# A minibinder for the DsbD N-terminal domain

The starting design is a 71-residue minibinder that lays its N-terminal loop and helices 1 and 3 against an Acinetobacter protein containing a protein-disulfide reductase DsbD N-terminal domain.

Target: MNIYKKTLLKMFFIPIISLHTVSAETQFISPQLAFKPVVSGDKVSIKIAPNYYLYQKRIQVLNSATGKPIKFSYLSTPIVKKFTEVPEPQTLFVGTANLKIHAPVNTKFTLVYQGCSNQGLCYPPQRQQLTLK

Starting design: QIVYTKEDFRLVERVMDLFEIRGDVKAGRKAFKELIAHGTPGALDLARQFVDTFPEDDPERAYLEDLLAAQ

The binder's loop runs along target residues 27–31, helix 1 rests on target F28 and residues 121–124, and helix 3 meets target P31 and residues 124–126. All structures and binding changes here come from computation, not measurement. Each variant mutates the incumbent, the best design so far, and is compared with it.

## Helix 1 and the N-terminal loop

Q: Binder E13, in helix 1, hydrogen-bonds to the backbone of target C122. Does E13→I strengthen or weaken the predicted complex?

A: Weakens it. No reliable pose emerges, probably because isoleucine's side chain cannot make that bond.

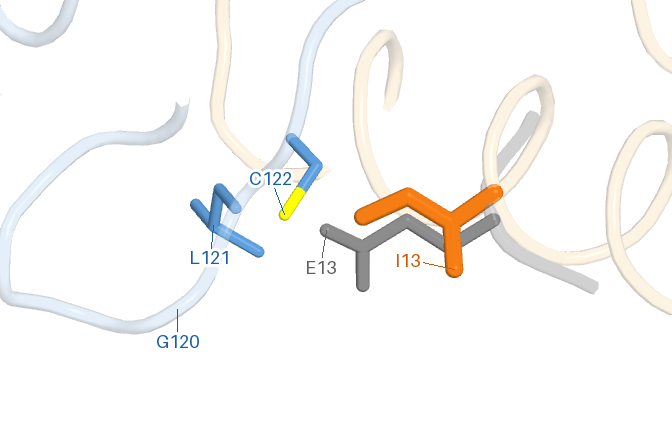
E13→I beside target G120, L121 and C122, with the old side chain gray, the new one orange and target residues blue. These views use one predicted model apiece and draw its polar contacts as dashes; a bond that most other predictions lack is treated as absent in the text.

Q: Binder V3, in the loop, rests against target Q27. Is V3→T predicted to outperform the incumbent?

A: No, they perform alike. Threonine, similar in shape to valine, keeps the contact.

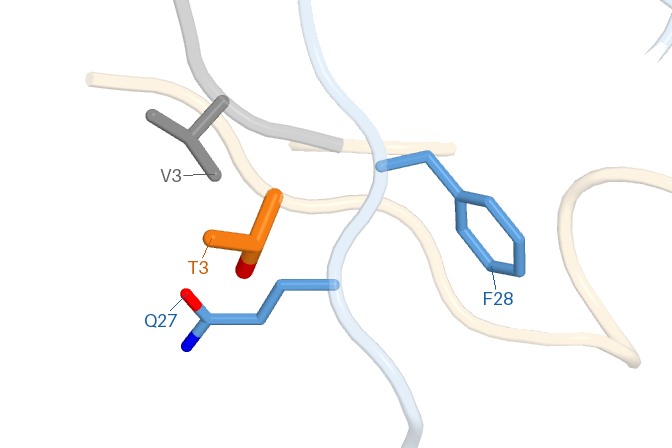
V3→T beside target Q27 and F28.

Q: Binder I2, also in the loop, only grazes target S30. Is predicted binding up, down or flat after I2→F?

A: Flat. The ring brushes target F28, I29 and S30, apparently too lightly to matter.

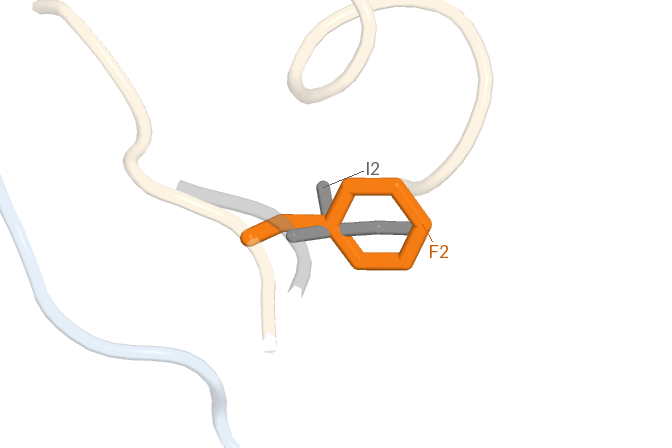
I2→F, with no target residue near enough to draw.

## Helix 3

Q: Binder D52 makes glancing contact with target R127. Might D52→S make this a weaker binder in the prediction?

A: Not weaker, just equivalent. Serine is equally peripheral, suggesting that aspartate's charge contributes little.

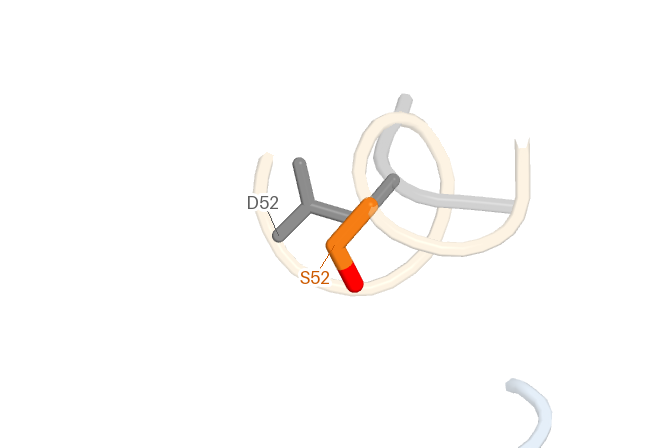
D52→S, with no target residue near enough to draw.

Q: Binder L46 lightly touches target Y123 and P124. Is L46→Y a predicted gain, loss or neutral change?

A: A loss, with no dependable pose. Leucine's faint contacts do not explain this; tyrosine may crowd the interface or the binder's own fold.

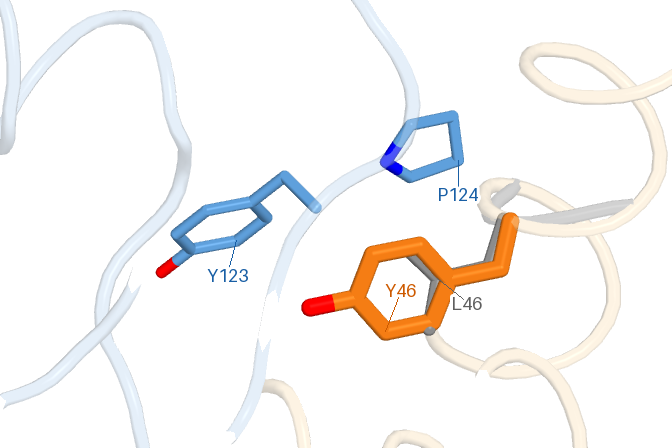
L46→Y overlaid on the incumbent's pose, beside target Y123 and P124.

Q: Binder Q49 lies against target P31 and P124 and hydrogen-bonds to target Q126. Does Q49→E strengthen or weaken the modelled complex?

A: Weakens it, leaving the placement uncertain. Glutamate keeps the shape but cannot donate a side-chain hydrogen bond, and its charge probably sits poorly against prolines.

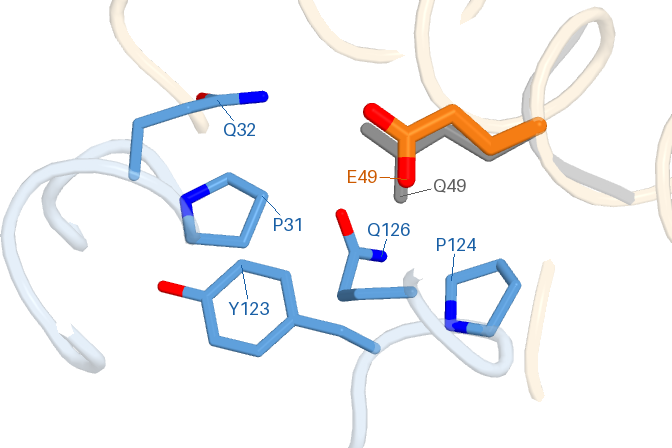
Q49→E overlaid on the incumbent's pose, beside target P31, Q32, Y123, P124 and Q126.

## Around target F28 and Y123

Q: Binder Y4, in the loop, forms a backbone-to-backbone hydrogen bond with target F28 and nestles against target residues 28–31 and Y123. Is Y4→E predicted to outperform the incumbent?

A: No, it underperforms, and no convincing pose is found. A small charged side chain probably cannot replace the ring on this largely nonpolar surface.

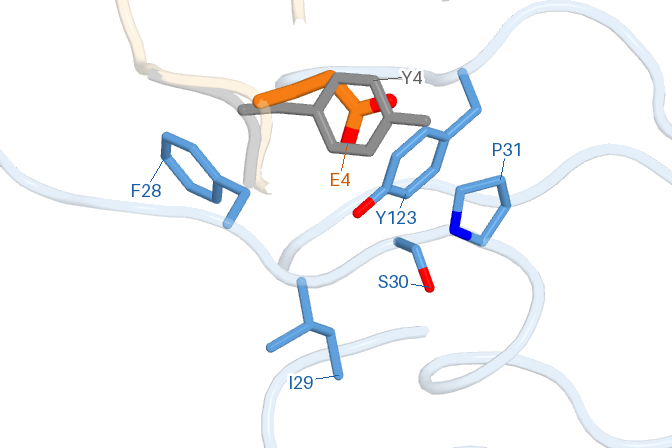
Y4→E overlaid on the incumbent's pose, beside target F28, I29, S30, P31 and Y123.

Q: Binder F9, in helix 1, presses against target F28, L121, C122 and Y123. Is predicted binding up, down or flat after F9→V?

A: Down, with no trustworthy pose. Valine is hydrophobic but likely too short to span this patch, and it is less suited to a helix.

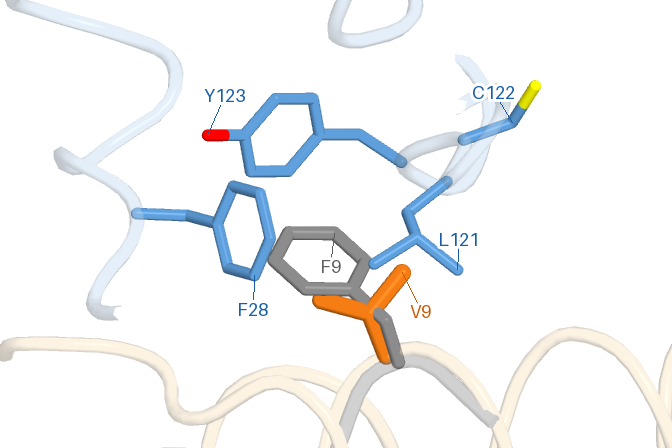
F9→V overlaid on the incumbent's pose, beside target F28, L121, C122 and Y123.

## Along target residues 121–127

Q: Binder D52, in helix 3, skims target R127. Could D52→W make this a weaker predicted binder?

A: Not weaker, just equivalent. Even tryptophan only grazes that arginine, so size seems to matter little here.

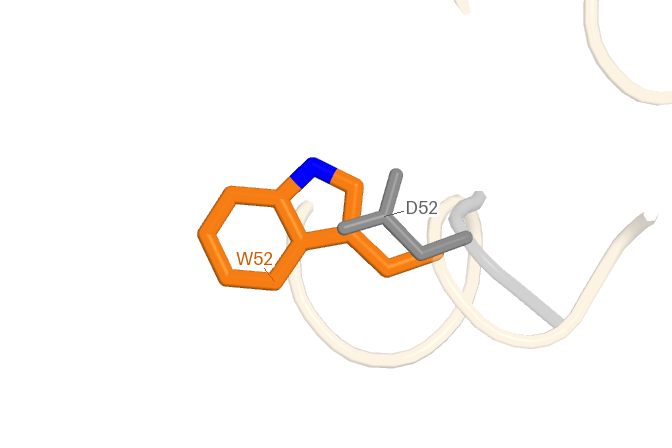
D52→W, with no target residue near enough to draw.

Q: Binder E13 hydrogen-bonds to the backbone of target C122. How would you label E13→F for predicted binding: gain, loss or neutral?

A: Loss. The pose is again uncertain, suggesting that a larger hydrophobe is no substitute for the polar contact.

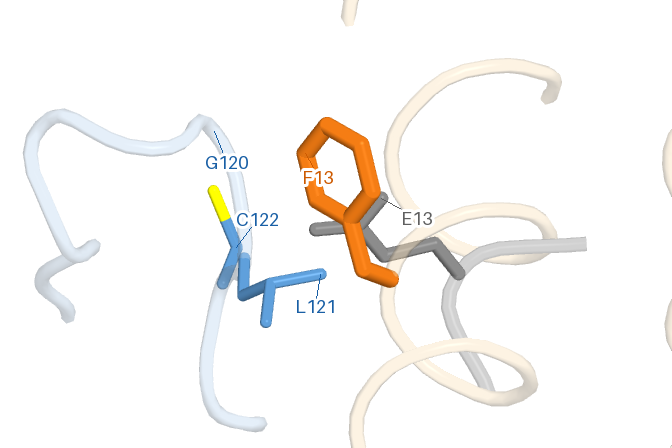
E13→F beside target G120, L121 and C122.

Q: Binder E13 reaches the backbone of target C122 with an acidic side chain. Does E13→N strengthen or weaken the predicted complex?

A: Strengthens it greatly, and this variant becomes the incumbent. Asparagine still hydrogen-bonds to that backbone and also packs against target L121 and C122, while binder M16 gains contact with target C122. A shorter, neutral amide plausibly fits more snugly and avoids burying a charge.

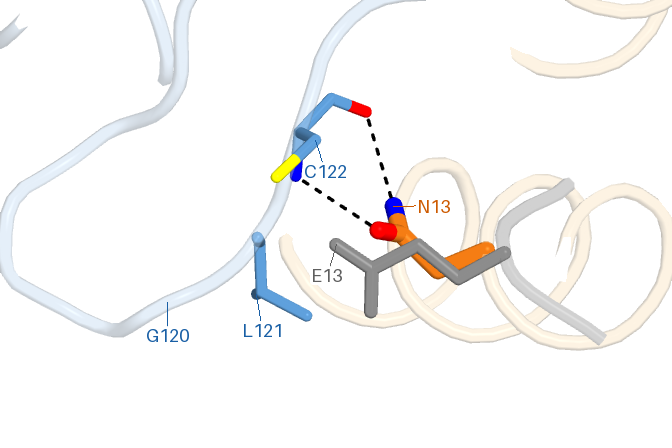
E13→N beside target G120, L121 and C122.

Q: Binder T53, in helix 3, leans on target P125. Is T53→S predicted to outperform the new incumbent?

A: Yes, it outperforms, and S53 is carried forward with N13. Serine still meets target P125, and binder Q49 and F50 pack better on target P31 and P124, respectively. However, binder V3 loses its contact with target Q27, and binder Y4 its backbone bond to target F28. Removing a methyl group may let helix 3 settle closer.

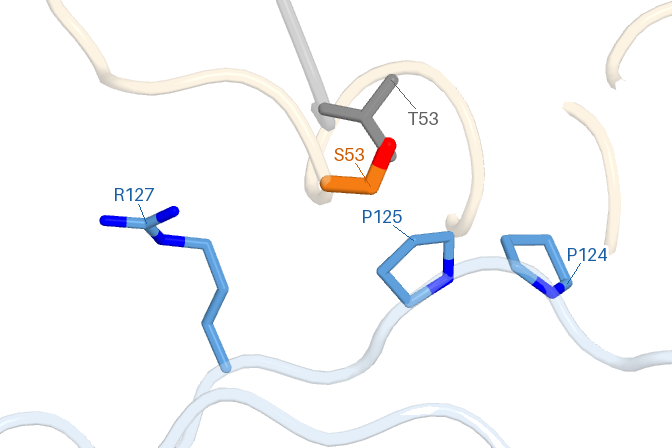
T53→S beside target P124, P125 and R127.

## Along helix 1

Q: Binder K6 lies against target F28. Is predicted binding up, down or flat after K6→R?

A: Flat. Arginine only brushes target T26, F28, Q119 and L121, so its extra reach seems to add little.

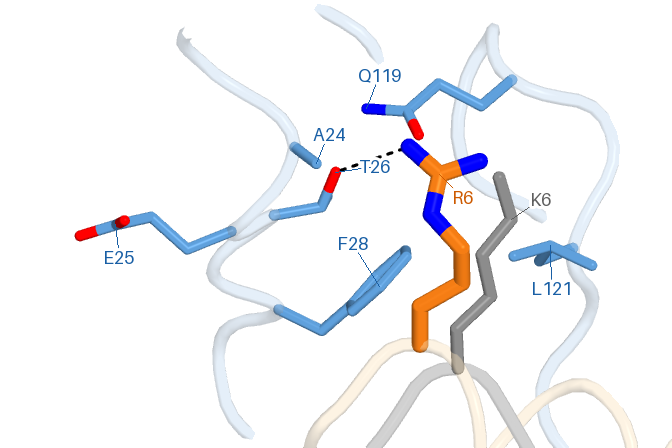
K6→R beside target A24, E25, T26, F28, Q119 and L121.

Q: Binder N13 touches target C122 and hydrogen-bonds to its backbone. Might N13→F make this a weaker predicted binder?

A: Yes, a weaker one. Phenylalanine finds no stable contact, while binder K6 loses target F28 and binder M16 loses target C122. The polar contact probably helps seat the whole helix.

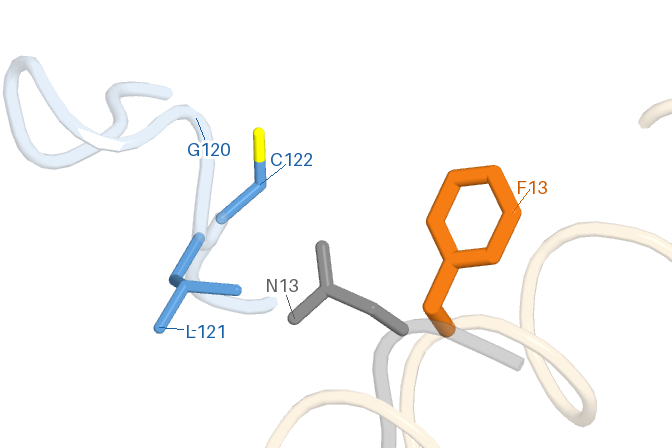
N13→F beside target G120, L121 and C122.

Q: Binder E20 has no lasting contact with the target. Is E20→L a predicted gain, loss or neutral change?

A: Neutral. Leucine makes none either, so this position appears to lie outside the interface.

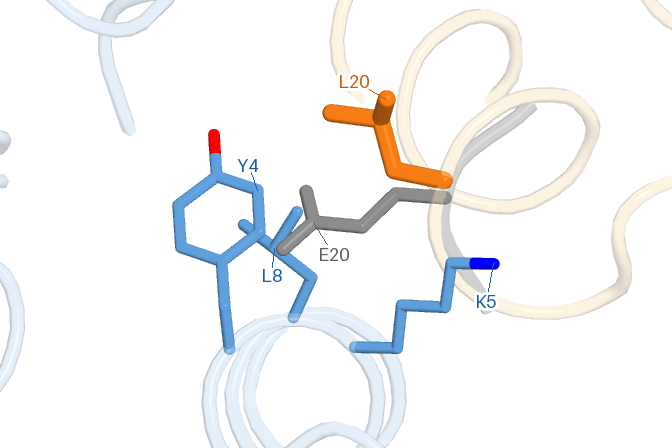
E20→L with the incumbent overlaid on the variant's pose, beside the target's Y4, K5 and L8.

Q: Binder K6 rests on the ring of target F28. Does K6→L strengthen or weaken the modelled complex?

A: Does neither. Leucine keeps that contact, suggesting that lysine's positive charge is dispensable.

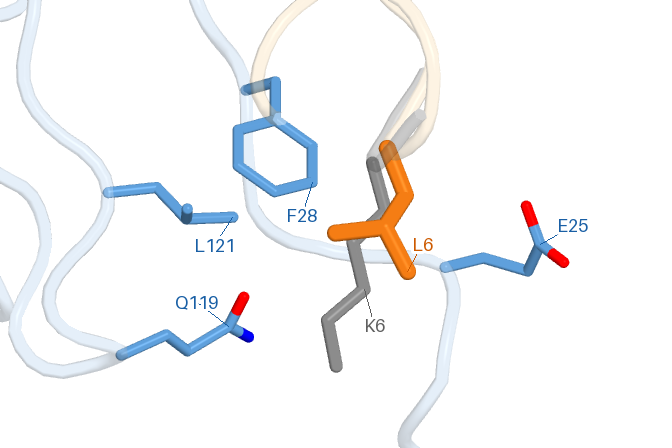
K6→L beside target E25, F28, Q119 and L121.

Q: Binder F9 covers target F28, L121, C122 and Y123. Is F9→M predicted to outperform the incumbent?

A: Yes, it outperforms, and M9 is kept. Methionine touches the same residues. Binder Y4 regains its backbone bond to target F28 and packs better on target P31, and binder Q1 reaches target L33. Methionine may supply the reach valine lacks while flexing more readily than a ring.

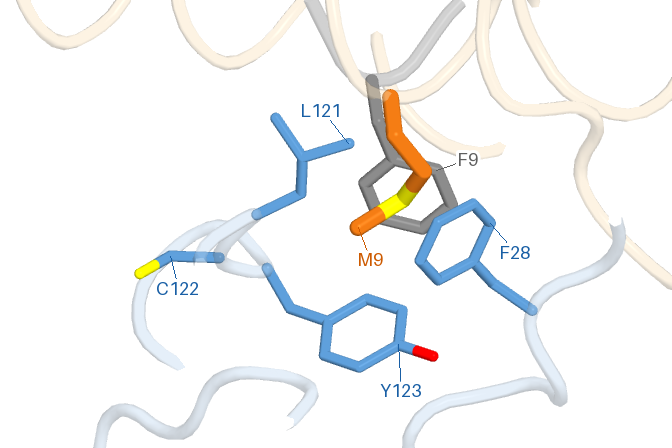
F9→M beside target F28, L121, C122 and Y123.

## What this target wants

The best design combines E13→N, T53→S and F9→M. It is predicted to bind far better than the start, with a confidently modelled interface.

Final design: QIVYTKEDMRLVNRVMDLFEIRGDVKAGRKAFKELIAHGTPGALDLARQFVDSFPEDDPERAYLEDLLAAQ

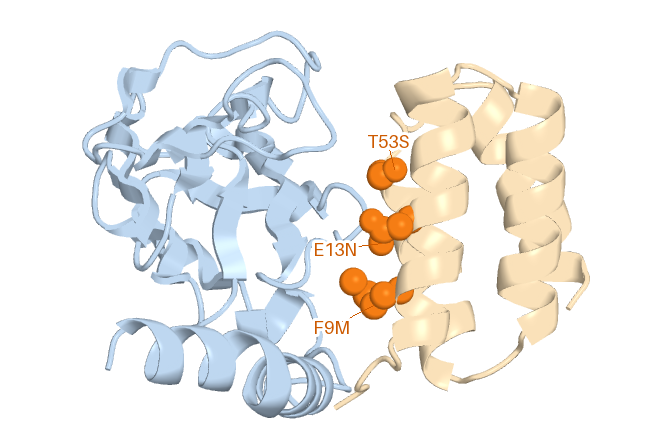
The final complex, with the target pale blue, the binder pale orange and the mutated side chains as orange spheres.

The predictions favor a binder that covers the nonpolar surface around target F28 and residues 121–125 while hydrogen-bonding to the backbones of target F28 and C122. In the binder's loop, they favor keeping the Y4 ring. In helix 1, they favor a long, flexible hydrophobe at position 9, methionine being the best tried, and a short, neutral amide at 13, which brings the largest predicted gain. In helix 3, they favor glutamine at 49, facing target P31, P124 and Q126, and a small serine at 53 against target P125.

They disfavor hydrophobes at binder position 13, glutamate at 4 or 49, valine at 9 and tyrosine at 46. Binder positions 2, 3, 6, 20 and 52 tolerate the mutations tried, with no clear predicted benefit.